The target is a bacterial DUF4440 domain-containing protein.

Target sequence: MANAAELHRQMLDAVLDRDFDKLRDLCHADYVYAGGDGVEQKGADAGVAVAETYSTAFPDLSFEIRSQYEFDGDVSVLELTARGTHEAELEGIPPTGRRVEVVVCNIIEIQDGKIYREREYFDGLSLMQQLGVIEG

Starting nanobody, numbered sequentially rather than by an antibody scheme: QVKLQESGGGLVQPGESLTLSCAVSVRISNFVAVGWYRQAPGKQREMVASIFGKSIIIYLDSVKGRFTVSRDNTKNTVKLQMNSLKPEDTAIYYCNAGELRDGEGIDYWGQGTQVTVSS

This is the structural model for those sequences.
Amino acid sequence: MANAAELHRQMLDAVLDRDFDKLRDLCHADYVYAGGDGVEQKGADAGVAVAETYSTAFPDLSFEIRSQYEFDGDVSVLELTARGTHEAELEGIPPTGRRVEVVVCNIIEIQDGKIYREREYFDGLSLMQQLGVIEG
Amino acid sequence: QVKLQESGGGLVQPGESLTLSCAVSVRISNFVAVGWYRQAPGKQREMVASIFGKSIIIYLDSVKGRFTVSRDNTKNTVKLQMNSLKPEDTAIYYCNAGELRDGEGIDYWGQGTQVTVSS
């Protein structure tokens, strides 16, 4: 029986391995992804698109878990540091070769043994500054 | 030679709306960042709303839900729709565009347009 903390770790591993079939298998049929703007995007393919975009742009992507909290087996919160080198296009931004380090808060909620909500927060302006596309 | 020209500033009452427009002399698709900054008297210039790459949009927290940035690649314009204006939004607003050249960011700025919201 996998609790929320274990499923959260499996999600991170699938992202790093670029195992998008595994990512889809972890997702509930009603899965929803939301980033910092709070706009919900429905379906496992929304989460896979985010994972594919960042793991492609940062081929050496790594996660360092800073903290993990679990509530009643069905909510997990991860605070992590994501690191990588910008080696391919990111949403129309050509590769800069810059190394980035971003603190991320990722929250999942579990239903029927699957991830049915994912919320992700990080400082997007800091990321753009580290890439050198904005001065500060 | 890149030129950025703002228009649409003015004096308004609290709760009113303004639309700022920035005409860009070259294709705006050449830039990795386009957007708006503002500077109030005695304060540091701050980013208000910017579009990075294709679709990454970042807003200053105090304007989220009230301001909307957009661009029209065909007309080479960047717009800022400002709704529910407050006295603290009073500032000179600058259009900004950024490009990457050999991995280095190069910024271009307009001359600014004044927005004043009555207190």

All structures and outcomes here are computed predictions, and none has been checked by experiment.

## Trial 1: I56F

Within the binder, the I56F mutation in CDR2 increases predicted affinity for the target. Ile56 rests only against the target's Glu91, whereas Phe56 also reaches Leu90 and Met128. The larger ring probably helps by burying nonpolar surface between a target loop and a helix. Elsewhere, the binder's Val32 gains target Pro94 and its Tyr37 loses target Ile134. This variant becomes the incumbent.

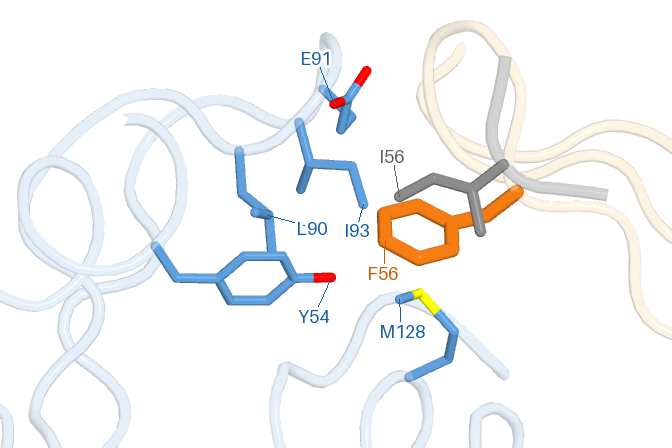
I56F beside the target's Leu90, Glu91 and Met128, with the old side chain gray, the new one orange and target residues blue. In every panel, a dashed line is a polar contact in that particular model; some don't hold up in repeat predictions, and the text doesn't count them.

## Trial 2: S55G

With S55G in place, the binder is predicted to underperform the incumbent. Ser55, in CDR2, only grazes the target's Glu91. Glycine keeps no stable contact, and the neighboring Phe56 loses target Leu90. Added backbone freedom may loosen the loop that presents the ring. Serine stays.

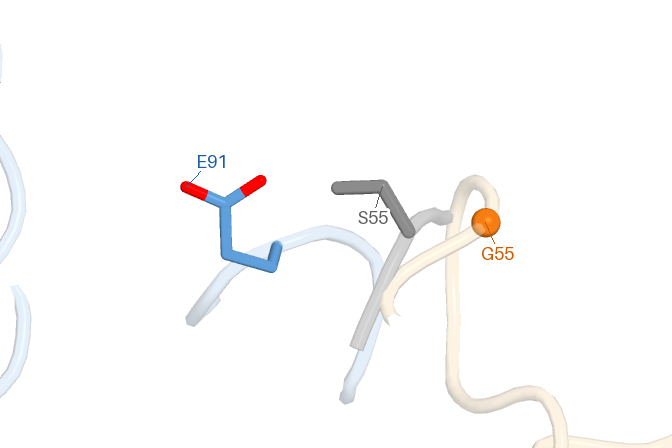
S55G near the target's Glu91.

## Trial 3: K54R

After K54R, predicted affinity is about the same. At this CDR2 position, lysine and arginine both form a salt bridge with the target's Glu89, make a backbone-to-backbone hydrogen bond with Glu91, and lie against Glu91 and Gly92. Exchanging one long cation for another adds no interaction, and the incumbent stands.

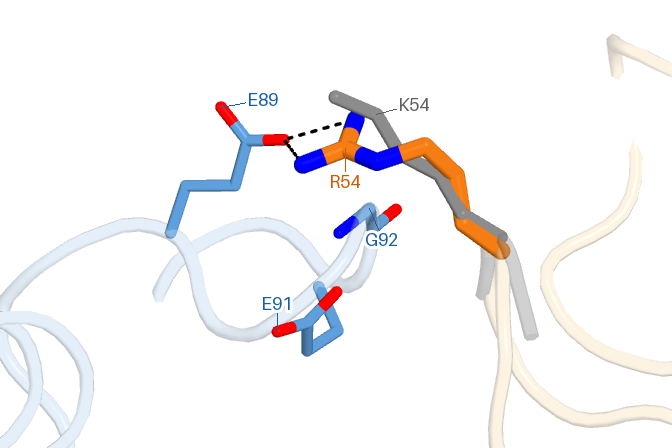
K54R with the target's Glu89, Glu91 and Gly92.

## Trial 4: G53S and L100S

Together, G53S and L100S sharply decrease the binder's predicted affinity, and no reliable binding pose emerges. In the incumbent, Gly53 of CDR2 skims the target's Glu91, Gly92 and Ile93, while Leu100 of CDR3 covers target Pro94 and Val133. Serine could crowd the first site or leave the second uncovered, and this trial cannot separate the two. Neither is kept.

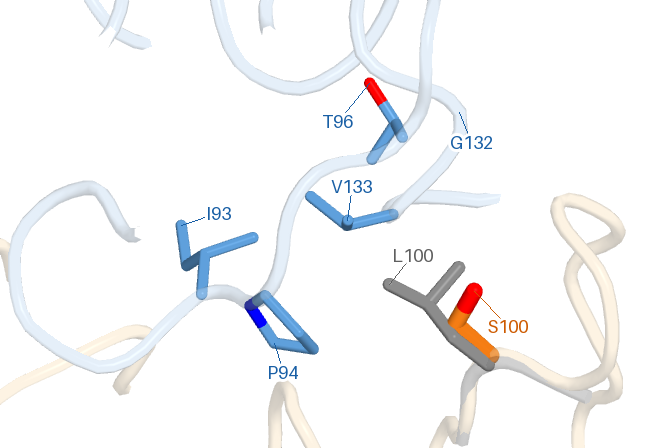
L100S laid onto the incumbent's pose, near the target's Pro94 and Val133.

## Trial 5: V32G

With V32G in place, the binder is expected to fall far behind the incumbent, and its placement on the target becomes uncertain. Val32, in CDR1, sits against the target's Pro94 and Val133. Glycine removes that nonpolar side chain and makes the backbone more flexible. So large an effect from one mutation suggests that the valine is an anchor, and it is retained.

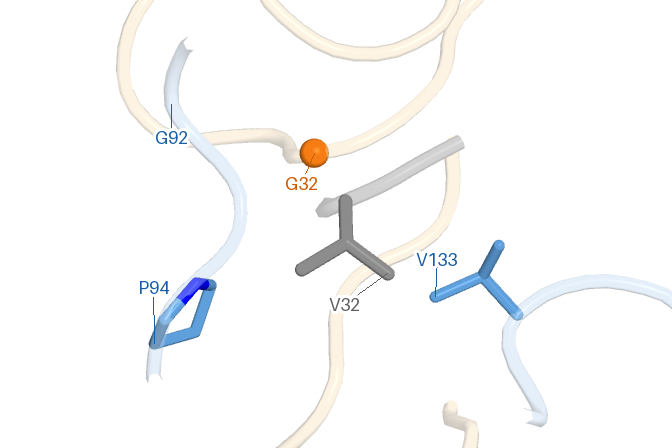
V32G beside the target's Pro94 and Val133.

## Trial 6: G53Y, F56L, L100S and D107Q

After G53Y, F56L, L100S and D107Q, predicted affinity is much lower, with no dependable model of the complex. Tyrosine adds bulk beside the target's Glu91 to Ile93 stretch, leucine replaces the ring that reaches target Met128, and serine withdraws cover from target Pro94 and Val133. Replacing the binder's Asp107 in CDR3 removes a negative charge near target Glu135, but any benefit is hidden. The set is discarded.

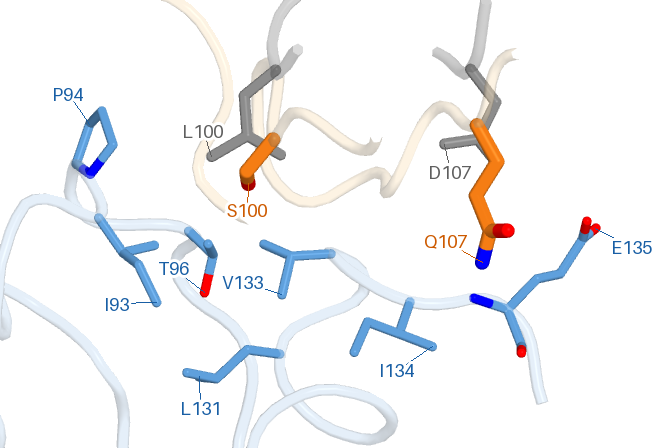
L100S and D107Q with the target's Pro94, Val133 and Glu135.

## Trial 7: G53F and S55G

Within the binder, G53F and S55G greatly decrease predicted affinity. The model cannot settle on a pose. Both original residues lightly touch the target loop around Glu91, and S55G is already unfavorable alone. The deeper loss here suggests that a ring at binder position 53 adds harm, perhaps by obstructing the close approach of the two backbones. The incumbent is unchanged.

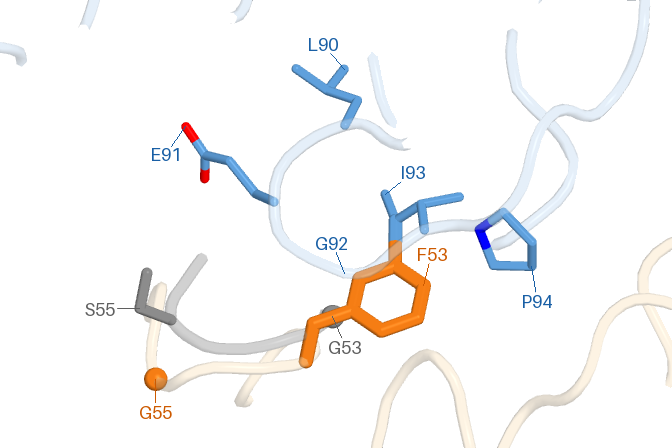
G53F and S55G along the target loop from Leu90 to Pro94.

## Trial 8: N30D and G105L

With N30D and G105L in place, the binder is predicted to outbind the incumbent by a wide margin. Position 30, in CDR1, has no lasting target contact as either residue. In CDR3, Gly105 merely brushes the target's Gly132, while Leu105 lies across Val133, Ile134 and Glu135. The binder's Phe56 also gains target Ile93, and its Ile58 gains Met128. Nonpolar burial by leucine is the likelier explanation, although neither mutation is tested alone. Both are carried forward.

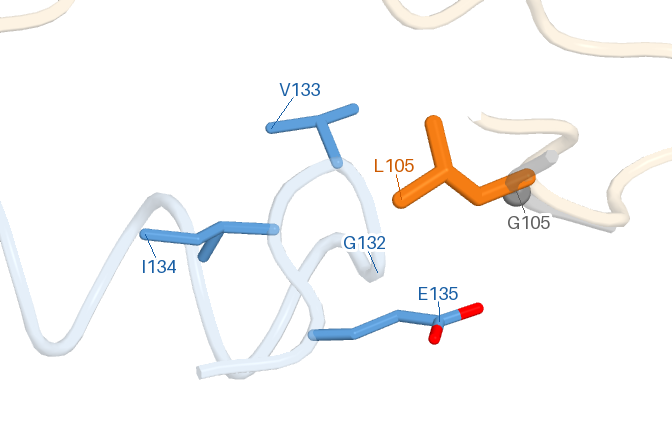
G105L against the target's Gly132, Val133, Ile134 and Glu135.

## Trial 9: V32E

After V32E, predicted affinity is far lower. The binder's Val32 now touches the target's Ile93 and Val133; glutamate contacts Ile93 and Pro94 but loses Val133. The binder's Phe56 also trades target Leu90, Glu91 and Ile93 for Phe122 and Gly124. A carboxylate is costly to bury among nonpolar groups, so this result and V32G together suggest a need for a hydrophobic side chain. Valine remains.

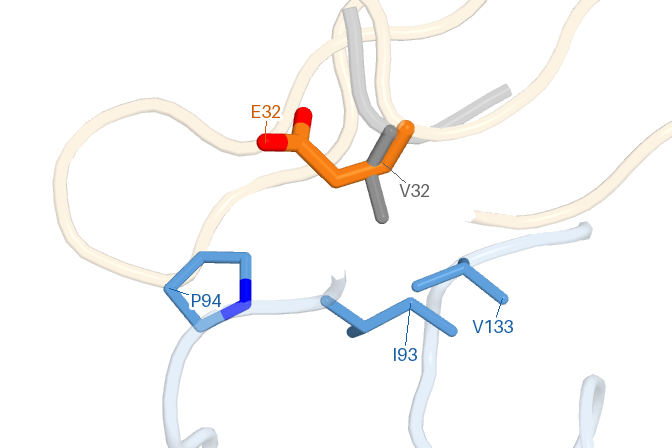
V32E among the target's Ile93, Pro94 and Val133.

## Trial 10: L100Q

The L100Q mutation greatly decreases the binder's predicted affinity. Leu100 leans on the target's Val133, whereas glutamine meets Thr96 instead, and the binder's Ile58 loses target Gly124. Glutamine is not much different in size, so its polar amide is the probable mismatch with this nonpolar surface. It is not adopted.

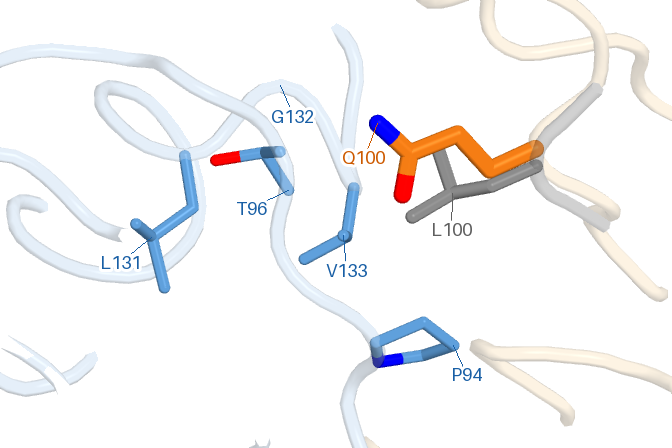
L100Q near the target's Thr96 and Val133.

## Trial 11: V32A, G53A, K54R and D107N

With V32A, G53A, K54R and D107N in place, the binder is predicted to trail the incumbent badly and has no convincing pose. K54R is neutral alone, and D107N removes a like charge near the target's Glu135. Suspicion falls more on the alanines: one shortens the anchor against target Ile93 and Val133, and the other adds a methyl group close to target Gly92. Their shares are unknown, and the variant is dropped.

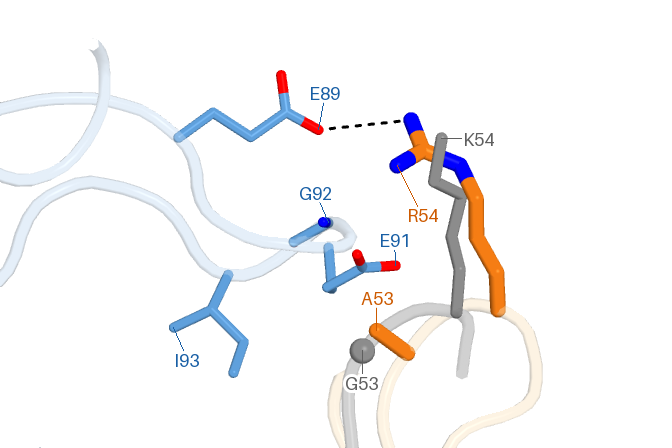
K54R and G53A beside the target's Glu89, Glu91, Gly92 and Ile93.

## Trial 12: L100I and L105P

After L100I and L105P, predicted affinity is much lower. Ile100 preserves leucine's contact with the target's Val133. Pro105, however, gives up target Val133, Ile134 and Glu135 and only grazes Gly132, while the binder's Phe56 picks up target Phe122. Proline's short reach and constrained backbone are the more apparent problem, though isoleucine's different branching may contribute. Both leucines stay.

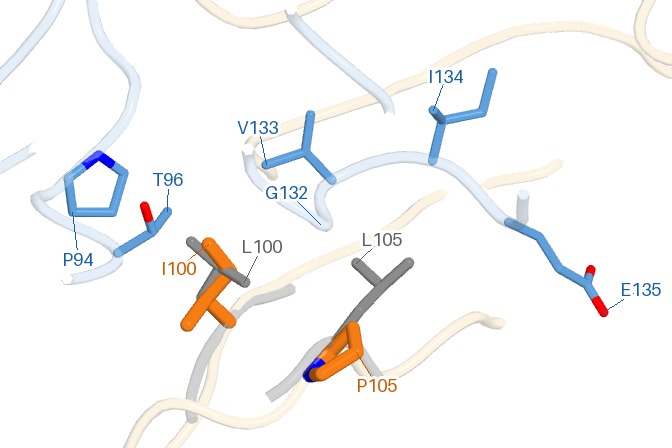
L100I and L105P by the target's Gly132, Val133, Ile134 and Glu135.

## Trial 13: K54T, F56Q, I58R and L105K

Within the binder, K54T, F56Q, I58R and L105K together cause a steep drop in predicted affinity. Thr54 keeps the backbone hydrogen bond to the target's Glu91. Gln56 loses target Leu90, Ile93 and Met128, and Arg58 in CDR2 retains Leu125 but loses Gly124 and Met128. Lys105 hydrogen-bonds to the backbone of target Val133 while releasing Ile134 and Glu135, and the binder's Leu100 loses Val133. The new bond apparently cannot repay so much lost nonpolar contact. None of these is kept.

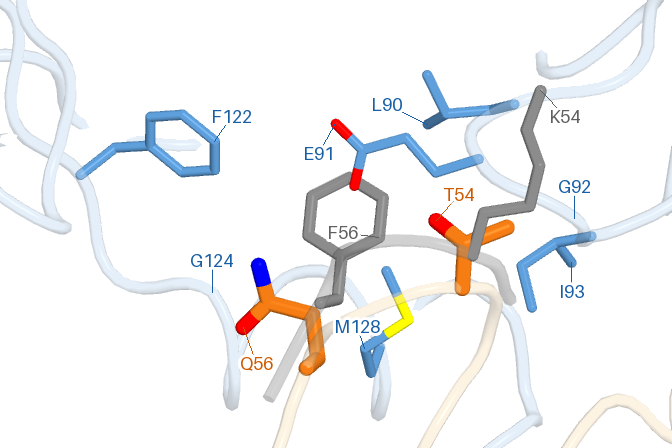
F56Q and K54T near the target's Leu90, Glu91, Ile93 and Met128.

## Trial 14: S55F and L105W

With S55F and L105W in place, the binder is expected to bind far more weakly than the incumbent. Phe55 makes fuller contact with the target's Glu91 than serine does, but Trp105 holds only target Val133, losing Ile134 and Glu135. The binder's Val32 and Leu100 both lose Val133. The indole may displace its neighbors from this shared residue, though Phe55 could also be at fault. The incumbent stands.

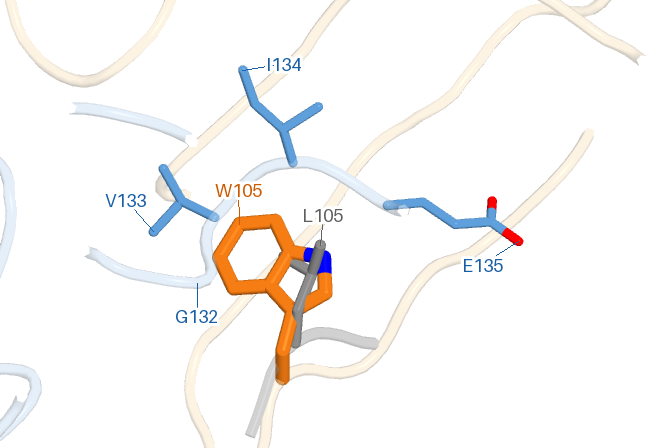
L105W beside the target's Val133, Ile134 and Glu135.

## Trial 15: F56G and I58K

After F56G and I58K, predicted affinity is far lower and the binder's position is unresolved. In the incumbent, Phe56 spans the target's Leu90, Glu91, Ile93 and Met128, and Ile58 covers target Gly124, Leu125 and Met128. Removing the ring and introducing a charge probably strips the hydrophobic cover from this helix. The pair is set aside.

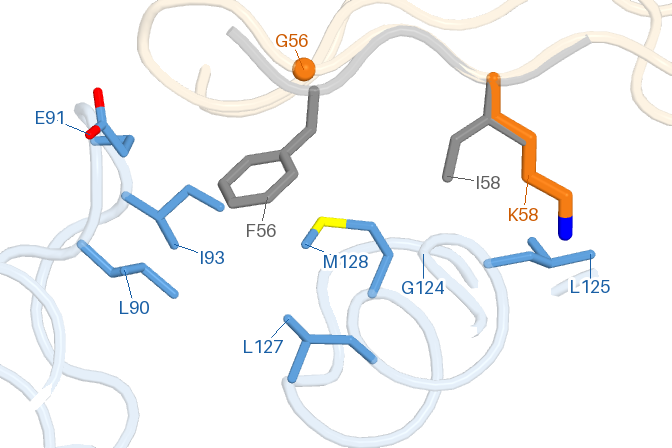
I58K and F56G laid onto the incumbent's pose, near the target's Leu90, Ile93, Leu125 and Met128.

## Trial 16: F52V, K54R, I58L and D107N

Within the binder, F52V, K54R, I58L and D107N together increase predicted affinity. In CDR2, Val52 keeps phenylalanine's contacts with the target's Met128, Val133 and Ile134 and adds Ile93, while Leu58 retains isoleucine's helix contacts and adds Ile134. Arg54 forms salt bridges with target Glu89 and Glu91, which Lys54 lacks in the incumbent. Asn107 removes the like charge near target Glu135.

The binder's framework also engages: Tyr37 touches target Glu135 and hydrogen-bonds to its backbone, and Met47 meets target Leu125. A closer fit and reduced repulsion are both plausible, but no single mutation can take the credit. The whole set enters the incumbent.

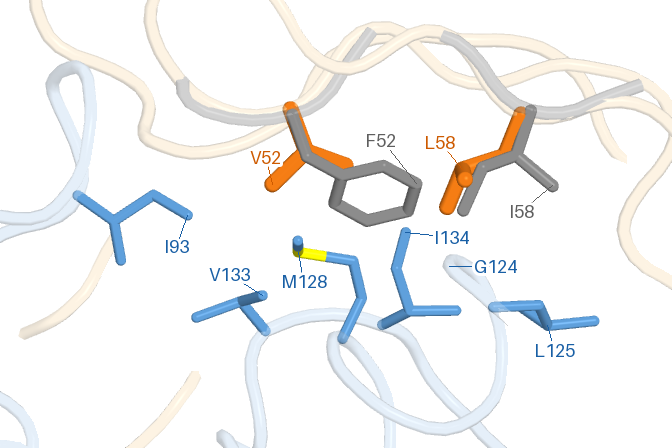
F52V and I58L against the target's Ile93, Leu125, Met128, Val133 and Ile134.

## Trial 17: R54T

With R54T in place, the binder is predicted to roughly match the incumbent. Threonine loses the salt bridges to the target's Glu89 and Glu91, but keeps the backbone-to-backbone bond with Glu91 and adds another hydrogen bond to that residue's backbone. The binder's Ser55 also hydrogen-bonds to Glu91. Either these bonds compensate or the salt bridges contribute little. Arg54 stays.

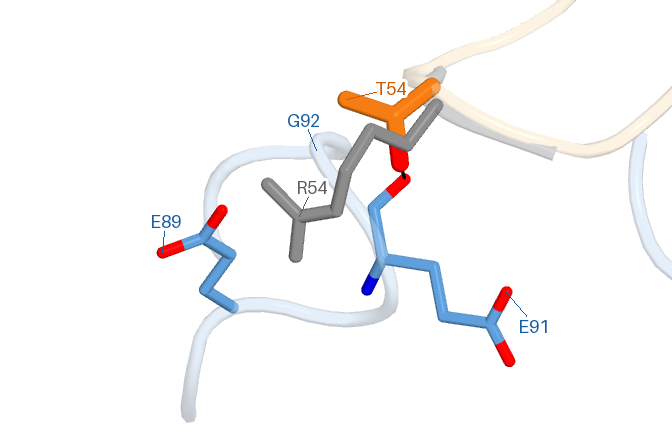
R54T with the target's Glu89, Glu91 and Gly92.

## Trial 18: L100W

After L100W, predicted affinity is essentially the same. Tryptophan keeps leucine's contacts with the target's Pro94 and Val133 and extends to Thr96 and Gly132, and the backbone of the binder's Gly103 hydrogen-bonds to target Arg98. Meanwhile, the binder's Val52 loses target Val133 and its Leu58 loses Ile134. Gains at the edge may be canceled by losses at the center, so leucine is retained.

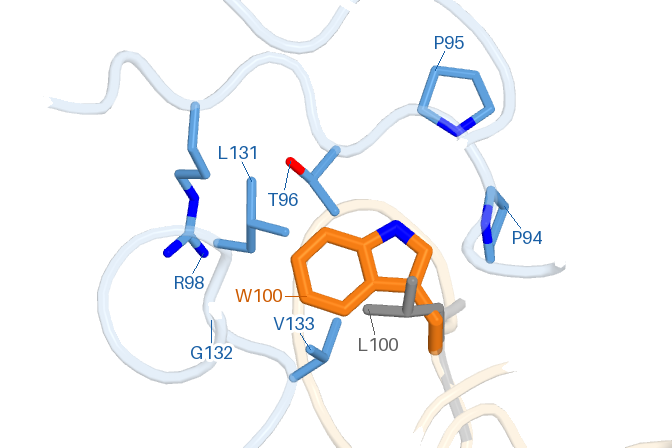
L100W beside the target's Pro94, Thr96, Gly132 and Val133.

## The resulting design

The best design is the incumbent from trial 16, which carries N30D, F52V, K54R, I56F, I58L, G105L and D107N. It is predicted to bind far better than the starting nanobody, and its interface is modeled with confidence.

Final sequence: QVKLQESGGGLVQPGESLTLSCAVSVRISDFVAVGWYRQAPGKQREMVASIVGRSFILYLDSVKGRFTVSRDNTKNTVKLQMNSLKPEDTAIYYCNAGELRDGELINYWGQGTQVTVSS

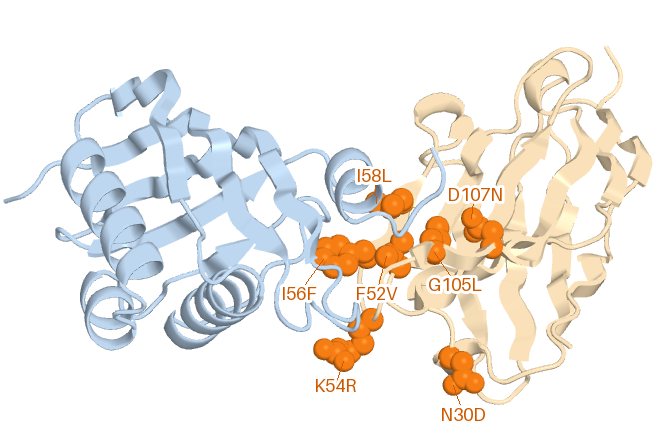
The final complex, with the target pale blue, the binder pale orange and side chains that differ from the start as orange spheres.

## What this target wants

The predictions favor continuous hydrophobic cover over the target's Leu90, Ile93, Pro94, Leu125, Met128, Val133 and Ile134. Binder positions 32, 52, 100 and 105 converge on Val133, while 56 and 58 cover the helix around Met128. The clearest single-mutation evidence supports valine at 32, phenylalanine at 56 and a large nonpolar residue at 100, where leucine and tryptophan both serve. Val52, Leu58 and Leu105 are supported only in combination with other mutations.

Along the target's Glu91 loop, binder position 54 accepts lysine, arginine or threonine, all of which preserve the backbone hydrogen bond, so positive charge appears optional. Serine is preferred to glycine at 55. Gly53 is best left alone: every variant replacing it loses a reliable pose, although each carries other mutations too. Near target Glu135, the favored design has neutral Asn107, with framework Tyr37 hydrogen-bonding to the target backbone, Arg45 forming a salt bridge and Trp109 lying alongside.

The predictions argue against putting polar residues, charges or glycine in the hydrophobic positions. Proline, lysine and tryptophan at 105 each appear only in much poorer variants. Extra bulk is no dependable gain, and looks most useful where it reaches new nonpolar surface without displacing neighboring binder residues.